Nanobody variants against a bacterial DUF4178 domain-containing protein

Target, DUF4178 domain-containing protein: MKYFKRHWNESRGDEYDSWGTSYWWFETTDQGEVIRQMEFYDTGTVLKYHEHFREDEYGGLSEVSLDIEEFESFAISRSDFESQWNTSQHMT

Starting nanobody, numbered sequentially along the chain: QVQLVESGGGLVQPGGSLRLSCVASGFTFDSSFFAAMGWFRQAPGKEREGLSLIVLSGRGTTSYSDSVKGRFTISRDNAKNTVYLQMNSLKPEDTAVYYCVADKRGRLRDFDYWGQGTQVTVSS

The two are predicted to dock like this:
């Protein structure tokens, strides 16, 4: 498993555009398939997706595999990911 | 505000070729790690059919439906904010309205952005 954190420096462009930019946290396979995903918006909104909660009215788990070579410089530890996952709450 | 504008449709004989273009505005190809564009088509009386996708970041991963694989090629020109569909060996059953689609959140099922469509007619 690989773990990444990366800033998306644009707003969403949809009806939730006022949430601002976001930090995206990923757990992926070695091939870049997304297994767990967190999104932290400027307003404090948090979205979380995983195998048993793949989508809702706000979005969903990415179906596009990450380019591991592109994301290599954004790698984080499993422990940092797990800590953030266990303390964050969907739609807080 | 994302806008997608297709061009390059028209009338072509069976076995012929066309190149469709889709120019995107309000949408920067390398500003999202998930940005993808693609093509759907809809023939009269049929459901919309997904044809091809290209991921706009990274290596530009592509995918194709079985109905067009080997005949159609999707490509991009990031400098022009344009995606192309090269259609070769066209058949009468390829007659349809062709739609450019885009997604910027990694969701490949319910594309948020659609063009108005361009007609392709394959007939002798």
């Amino acid at each position: 498993m690989k773990y990444f954190k990366r800033h998306w420096n644009e707003s969403r462009g949809d009806e939730y555009d006022s949430w601002g930019t976001s930090y995206w946290w990923f757990e992926t396979t070695d091939q870049g398939e997304v297994i767990r995903q967190m999104e932290f918006y400027d307003t404090g909104t948090v979205l979380k997706y995983h195998e048993h909660f793949r989508e809702d009215e706000y979005g969903g788990l990415s179906e596009v595999s990450l380019d591991i070579e592109e994301f290599e410089s954004f790698a984080i530890s499993r422990s940092d990911f797990e800590s953030q996952w266990n303390t964050s709450q969907h739609m807080t | 505000q994302v806008q997608l504008v297709e061009s390059g449709g028209g009338l072509v004989q069976p076995g012929g070729s066309l190149r469709l273009s889709c120019v995107a505005s309000g949408f920067t190809f390398d500003s999202s790690f998930f940005a993808a564009m693609g093509w759907f088509r809809q023939a009269p009386g049929k459901e919309r059919e997904g044809l091809s996708l290209i991921v706009l970041s990274g290596r530009g991963t592509t995918s194709y439906s079985d109905s067009v694989k080997g005949r159609f090629t999707i490509s991009r020109d990031n400098a022009k904010n344009t995606v192309y569909l090269q259609m070769n060996s066209l058949k009468p059953e390829d007659t349809a309205v062709y739609y450019c689609v885009a997604d910027k959140r990694g969701r490949l099922r319910d594309f948020d952005y659609w063009g108005q469509g361009t007609q392709v007619t394959v007939s002798s």

All structures and binding outcomes described here were computed, not measured.

1. F33->D replaced a CDR1 phenylalanine that lay against the target's R6, W8, W24, F26 and F71. Carrying this edit, the binder was predicted to bind worse than the parent sequence, here the starting nanobody. The variant could not be placed reliably on the target. A small, charged aspartate was probably a poor substitute for a ring in such aromatic surroundings, and the edit was dropped.

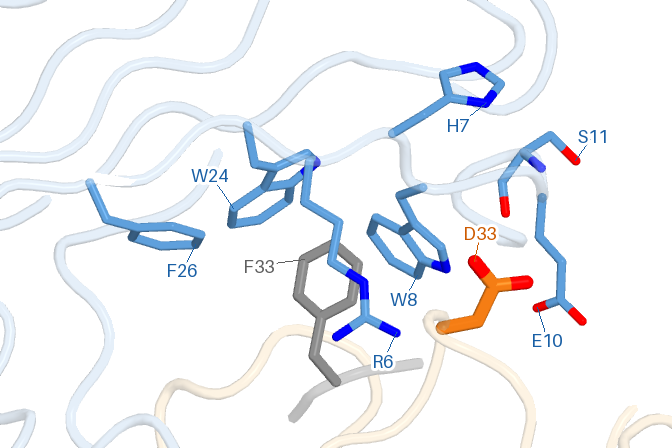
F33->D laid onto the parent's pose, with the old side chain in gray, the new one in orange, and target residues including R6, W8, W24 and F26 in blue. Each close-up shows one of several predicted models, with close polar atoms joined by dashes; some don't hold up in repeat predictions, and the text doesn't count them.

2. L108->R changed a CDR3 leucine that touched the target's E63 and V64. In this model, the edit appeared to leave the binder no better or worse at binding the target. The arginine kept the contact with V64 but formed no salt bridge with E63, which suggested that the added charge was tolerated without being useful. Leucine stayed.

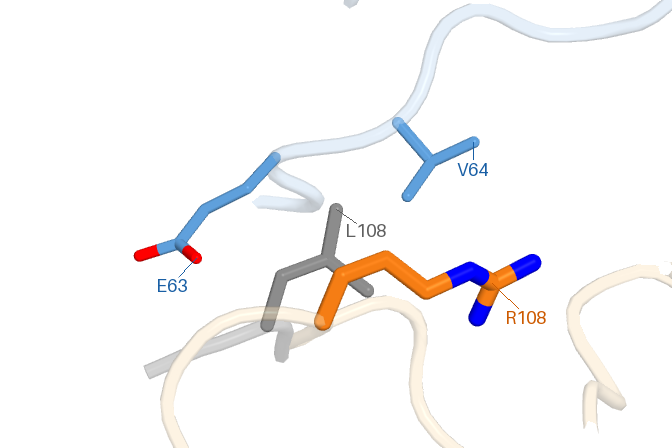
L108->R beside target residues E63 and V64.

3. S57->Y + R107->E altered a CDR2 serine that grazed target E70 and a CDR3 arginine that formed a salt bridge with target E55, rested on G60 and hydrogen-bonded to the L61 backbone. In silico, the variant's affinity declined relative to the parent sequence, and neither edit was kept. No dependable pose emerged. Repulsion between the new glutamate and E55 was a plausible cause, though the bulky tyrosine may also have contributed.

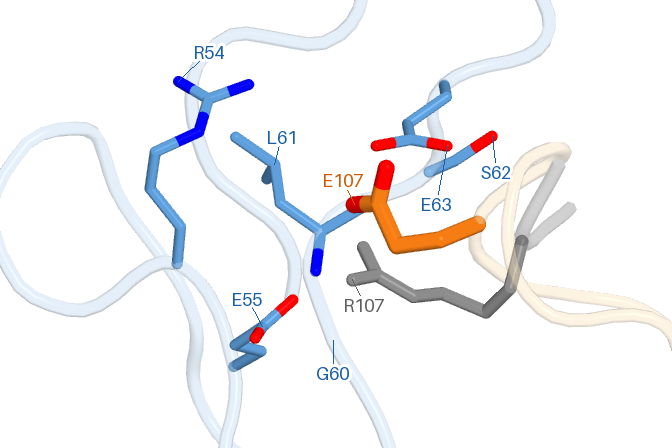
R107->E laid onto the parent's pose, near target residues E55, G60, L61 and E63.

4. F34->I + K104->L replaced a CDR1 ring that contacted target W24, F26, S62, V64 and L66, and a CDR3 lysine that lay on target W8 and paired with E10. Binding-wise, the variant was predicted to be improved, and it became the parent sequence. Binder I34 touched only W24 and S62, while L104 stayed on W8 without the salt bridge. Binder S31 moved its hydrogen bond from target E10 to N9. Compact aliphatic side chains may have fitted the tryptophans better, but neither edit could be credited alone.

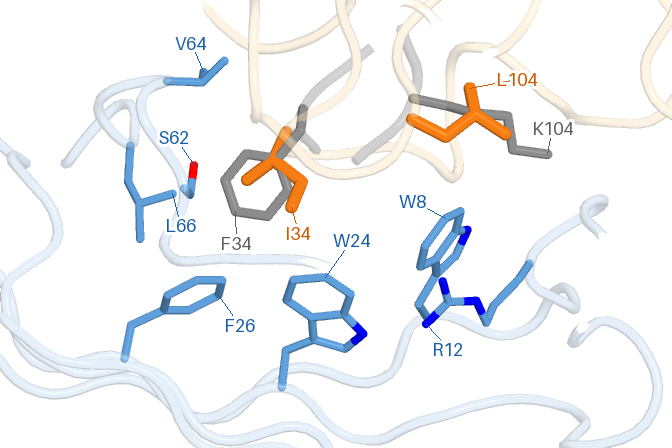
F34->I + K104->L with target residues including W8, W24, F26 and S62.

5. V55->G + R105->G removed a CDR2 side chain that sat on target V64 and a CDR3 side chain that formed a salt bridge with target D14, close to the like-charged R12. Carrying both edits, the binder was expected to bind worse than the parent sequence, which was retained. The glycines only brushed target V64 and W24, respectively. The pose shifted, with CDR1 trading hydrogen bonds to target N9 and E10 for contacts with H7 and W8. Losing either side chain could have loosened the fit.

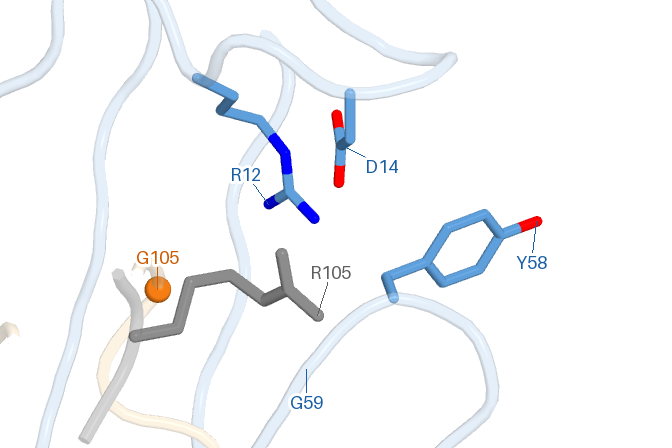
R105->G near target residues R12, D14, Y58 and G59.

6. I34->W enlarged the CDR1 residue that touched target W24 and S62. In this model, the edit appeared to leave the binder far worse at binding the target. The pose was too uncertain for new contacts to be assigned. Since both phenylalanine and isoleucine had been accommodated here, tryptophan probably exceeded the available space. Isoleucine was retained.

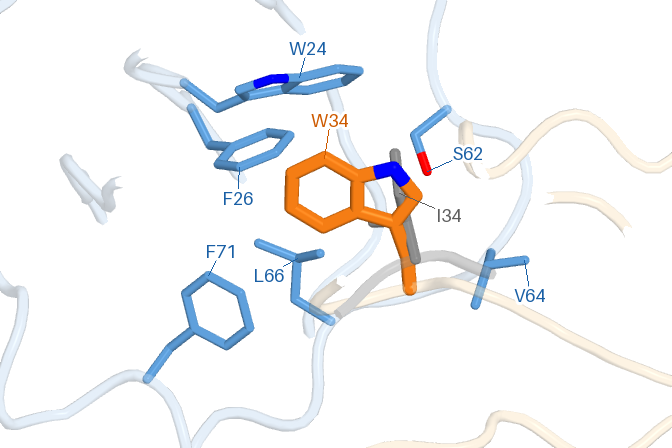
I34->W among target residues W24, F26, S62, V64, L66 and F71.

7. A36->L lengthened a CDR1 alanine that had no consistent contact with the target. In silico, the variant's affinity improved over the parent sequence, and the edit was carried forward. The leucine reached target V64, which binder L108 no longer touched. Binder R59 gained packing and a salt bridge with target D67, and binder R105 regained contact with target W8. The benefit may have come from covering the nonpolar V64, from these adjustments elsewhere, or from both.

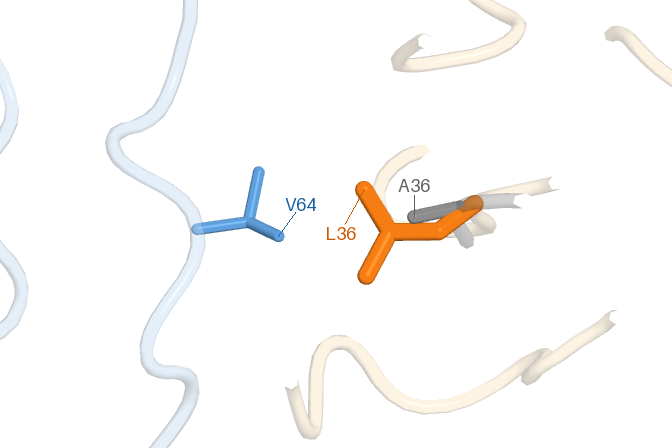
A36->L next to target residue V64.

8. S57->K replaced the CDR2 serine, which by now donated or accepted a hydrogen bond at target E70. Binding-wise, the variant was predicted to be severely impaired, and it was discarded. The lysine lay against E70 and formed a salt bridge with it, but also came close to the positive target R6. Binder L36 and L104 lost their contacts with target V64 and W8, respectively. Repulsion and disturbed packing likely outweighed the new ion pair.

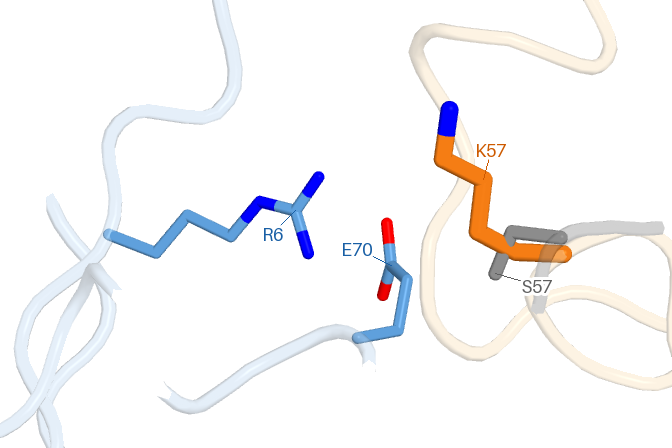
S57->K with target residues R6 and E70.

9. R107->L exchanged the CDR3 arginine that paired with target E55, lay along G60 and E63, and hydrogen-bonded to the L61 backbone. Carrying this edit, the binder was computed to bind worse than the parent sequence. Leucine rested on target G59 and G60 but made neither polar interaction, and several packing contacts elsewhere disappeared. This target loop seemed to need a charged hydrogen-bond donor more than nonpolar cover, so arginine stayed.

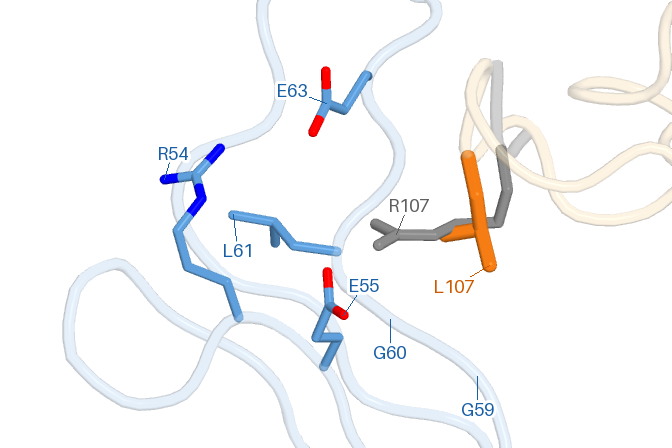
R107->L beside target residues including E55, G59, G60 and L61.

10. R105->M changed the CDR3 arginine that lay against target W8, R12 and W24 and formed a salt bridge with D14. In this model, the edit appeared to weaken binding, and it was not kept. Methionine preserved the packing and removed the positive charge beside R12, but could not pair with D14. The salt bridge was apparently worth more than relief from the nearby like charge.

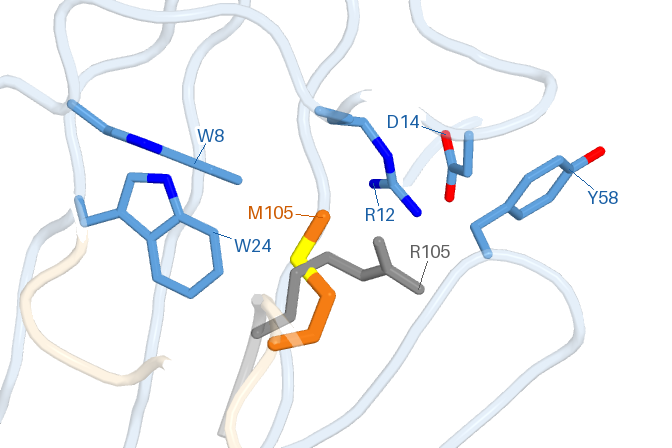
R105->M with target residues W8, R12, D14, W24 and Y58.

11. R105->E reversed the charge of the same arginine, which sat close to both R12 and D14 of the target. In silico, the variant's affinity fell far below that of the parent sequence, and the edit was dropped. Glutamate formed a salt bridge with R12 but placed a negative charge near D14. Binder R107 and L108 also lost their hydrogen bonds to target L61 and E63. Pairing with R12 seemed a poor trade for repelling D14 and unsettling the neighboring part of CDR3.

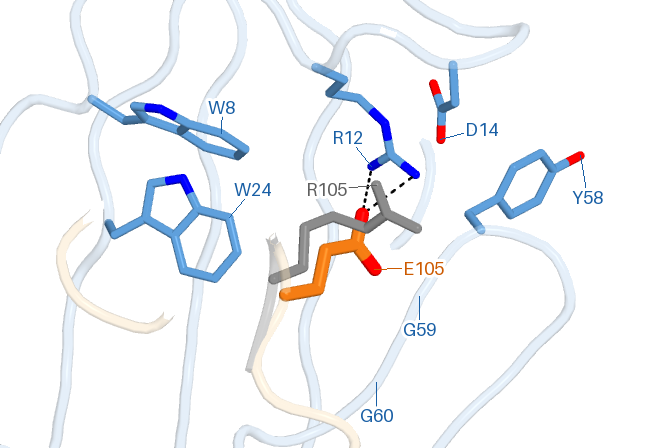
R105->E among target residues including W8, R12, D14 and W24.

12. L104->E put an acid in place of the CDR3 leucine that rested on target W8. Binding-wise, the variant was modelled as greatly impaired, so leucine remained. Glutamate still touched W8, but binder R105 lost its contact with that ring, binder T28 its backbone hydrogen bond to target E10, and binder S57 its bond to target E70. A carboxylate was probably costly to hold against a tryptophan on this acidic surface, where lysine and leucine had both been accommodated.

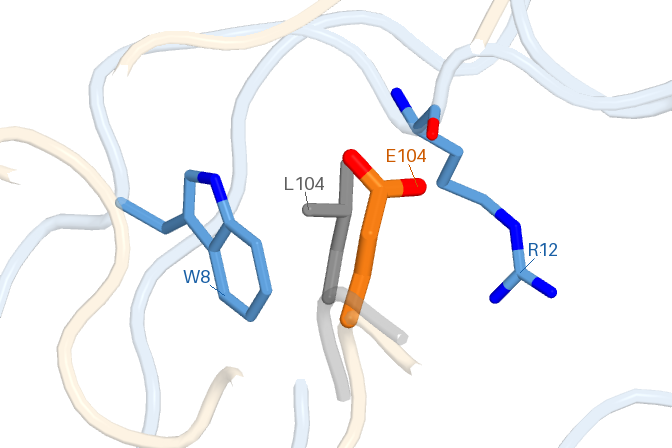
L104->E beside target residues W8 and R12.

13. R59->N + R107->N replaced two binder arginines. R59 in CDR2 had salt bridges with target D67 and E69, plus packing and a backbone hydrogen bond with D67, while R107 engaged target E55, G60, L61 and E63. Carrying the pair, the binder was predicted to bind worse than the parent sequence, and both arginines stayed. Binder N59 kept only the backbone bond, and N107 scarcely reached E63. The lost salt bridges were the likely cause, although the share of each edit was unresolved.

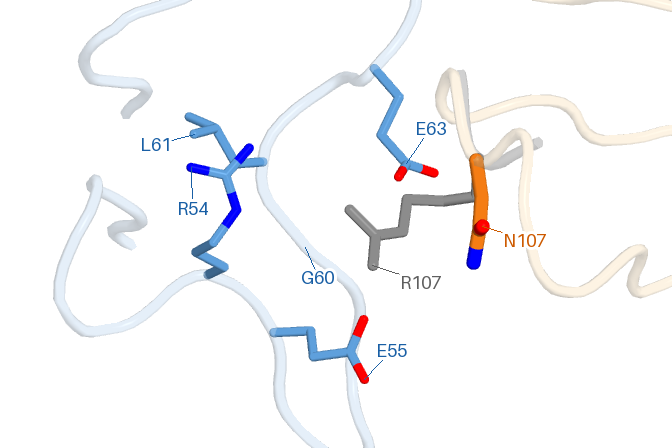
R107->N near target residues R54, E55, G60, L61 and E63.

14. R105->Y substituted a ring for the arginine that contacted target W8, R12 and W24 and paired with D14. In this model, the edit appeared to leave the binder much worse at binding, and it was set aside. Tyrosine kept the packing and hydrogen-bonded to D14 and the R12 backbone. However, binder R107 lost its salt bridge with target E55, and binder L104 and R59 lost packing against target W8 and D67. Neutral hydrogen bonds apparently could not replace the charge, and the rigid ring may have displaced its neighbors.

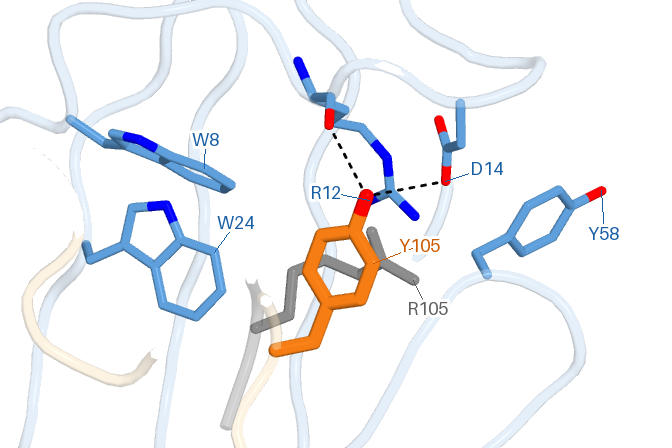
R105->Y with target residues W8, R12, D14, W24 and Y58.

15. T28->K changed a CDR1 threonine that hydrogen-bonded to target E10 through both its backbone and its side chain. In silico, the variant's affinity declined relative to the parent sequence. Lysine kept the backbone bond and leaned on E10, but formed no salt bridge. The short hydroxyl side chain was probably better placed for this glutamate than a long, flexible amine, and threonine was retained.

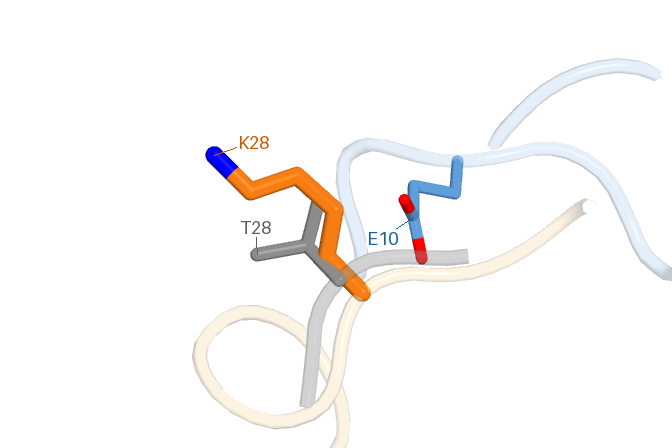
T28->K next to target residue E10.

16. Y113->H replaced a CDR3 tyrosine that hydrogen-bonded to the backbone of target G13 and D14. Binding-wise, the variant was predicted to be improved, and it became the parent sequence. Histidine lost those bonds and made only glancing contact with G13. The contacts did not explain the gain.

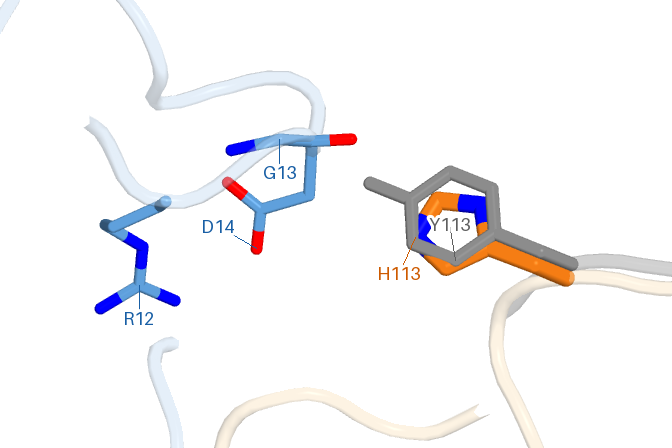
Y113->H near target residues R12, G13 and D14.

17. G106->P altered the CDR3 glycine whose backbone hydrogen-bonded to the backbone of target E63 and V64. Carrying this edit, the binder was expected to bind far worse than the parent sequence, so glycine stayed. Proline touched V64 but made neither bond, and binder L104 and R105 both came away from target W8. Proline lacks an amide hydrogen and restricts the backbone, which probably prevented the two main chains from pairing.

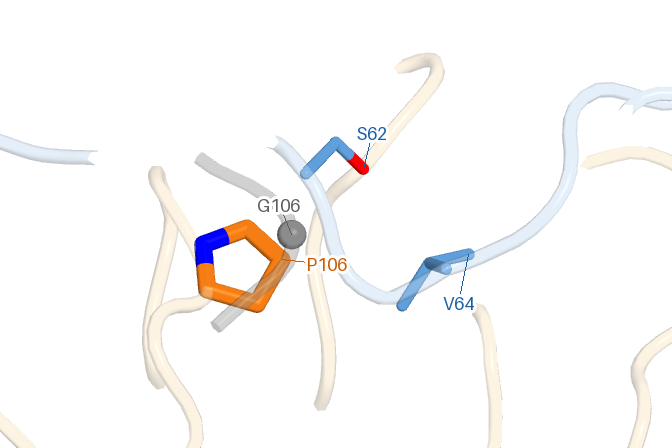
G106->P beside target residues S62 and V64.

18. R107->K exchanged one basic residue for another at the position that engaged target E55, G60, E63 and the L61 backbone. In this model, the edit appeared to leave the binder worse at binding the target, and it was not kept. Lysine only skimmed E63, with neither the salt bridge nor the hydrogen bond. Positive charge alone seemed insufficient without the reach and multiple donors of arginine's guanidinium group.

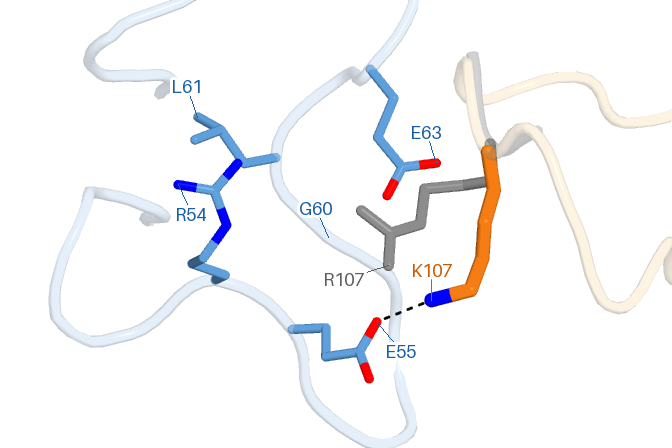
R107->K with target residues R54, E55, G60, L61 and E63.

19. S32->D + R107->L changed a CDR1 serine that touched target W8, together with the arginine that held target E55 and the loop around L61. In silico, the variant's affinity declined sharply relative to the parent sequence, and both edits were dropped. No reliable pose was obtained. R107->L had already been unfavorable in an earlier parent, and an acid beside W8 may have added to the cost, though S32->D was never tried alone.

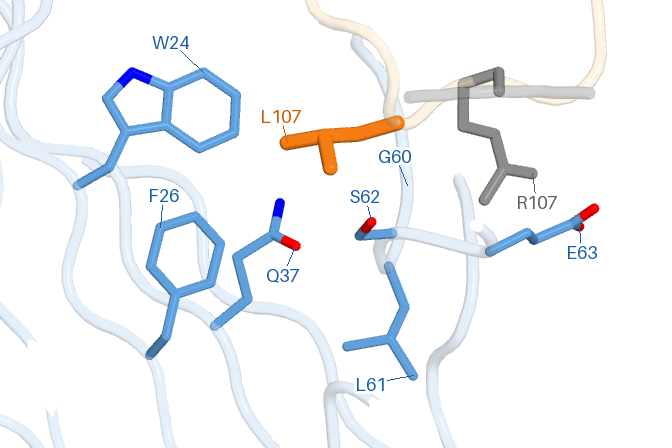
R107->L among target residues including G60, L61, S62 and E63.

The best design overall was variant 16, which carried F34->I + A36->L + K104->L + Y113->H. It was predicted to bind far better than the starting nanobody, and its interface was modelled with confidence.

Final sequence: QVQLVESGGGLVQPGGSLRLSCVASGFTFDSSFIALMGWFRQAPGKEREGLSLIVLSGRGTTSYSDSVKGRFTISRDNAKNTVYLQMNSLKPEDTAVYYCVADLRGRLRDFDHWGQGTQVTVSS

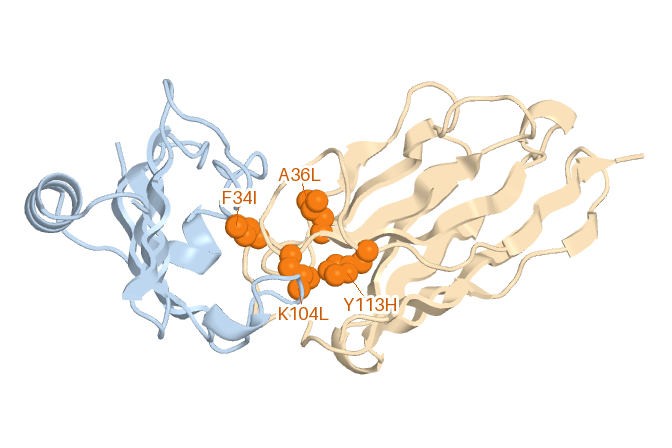
The whole final complex, with the target in pale blue, the binder in pale orange, and the side chains that differ from the start as orange spheres.

The predictions favored nonpolar side chains of suitable size against the target's aromatic strand residues W8, W24 and F26. Binder F33 spanned that patch, with I34 on W24 and L104 on W8, although the latter two were introduced only as a pair. Binder V55 covered target V64. Leucine was preferred to alanine at binder position 36, even though its contact with V64 did not persist in the final model, and histidine was preferred to tyrosine at 113 for no evident structural reason.

Against the target's acidic loops, the predictions favored precisely placed polar groups. Binder R105 paired with target D14, and binder R107 with target E55 and the L61 backbone, and no replacement tried at either position matched arginine. Binder R59 paired with target D67, though its role was not isolated. Binder G106 allowed main-chain pairing with target E63 and V64, and small hydroxyl side chains fared better than lysine at binder positions 28 and 57. The predictions argued against acids facing the aromatic patch or D14, tryptophan at binder position 34, tyrosine at 105, proline at 106, and adding a positive charge merely because a target acid lay nearby.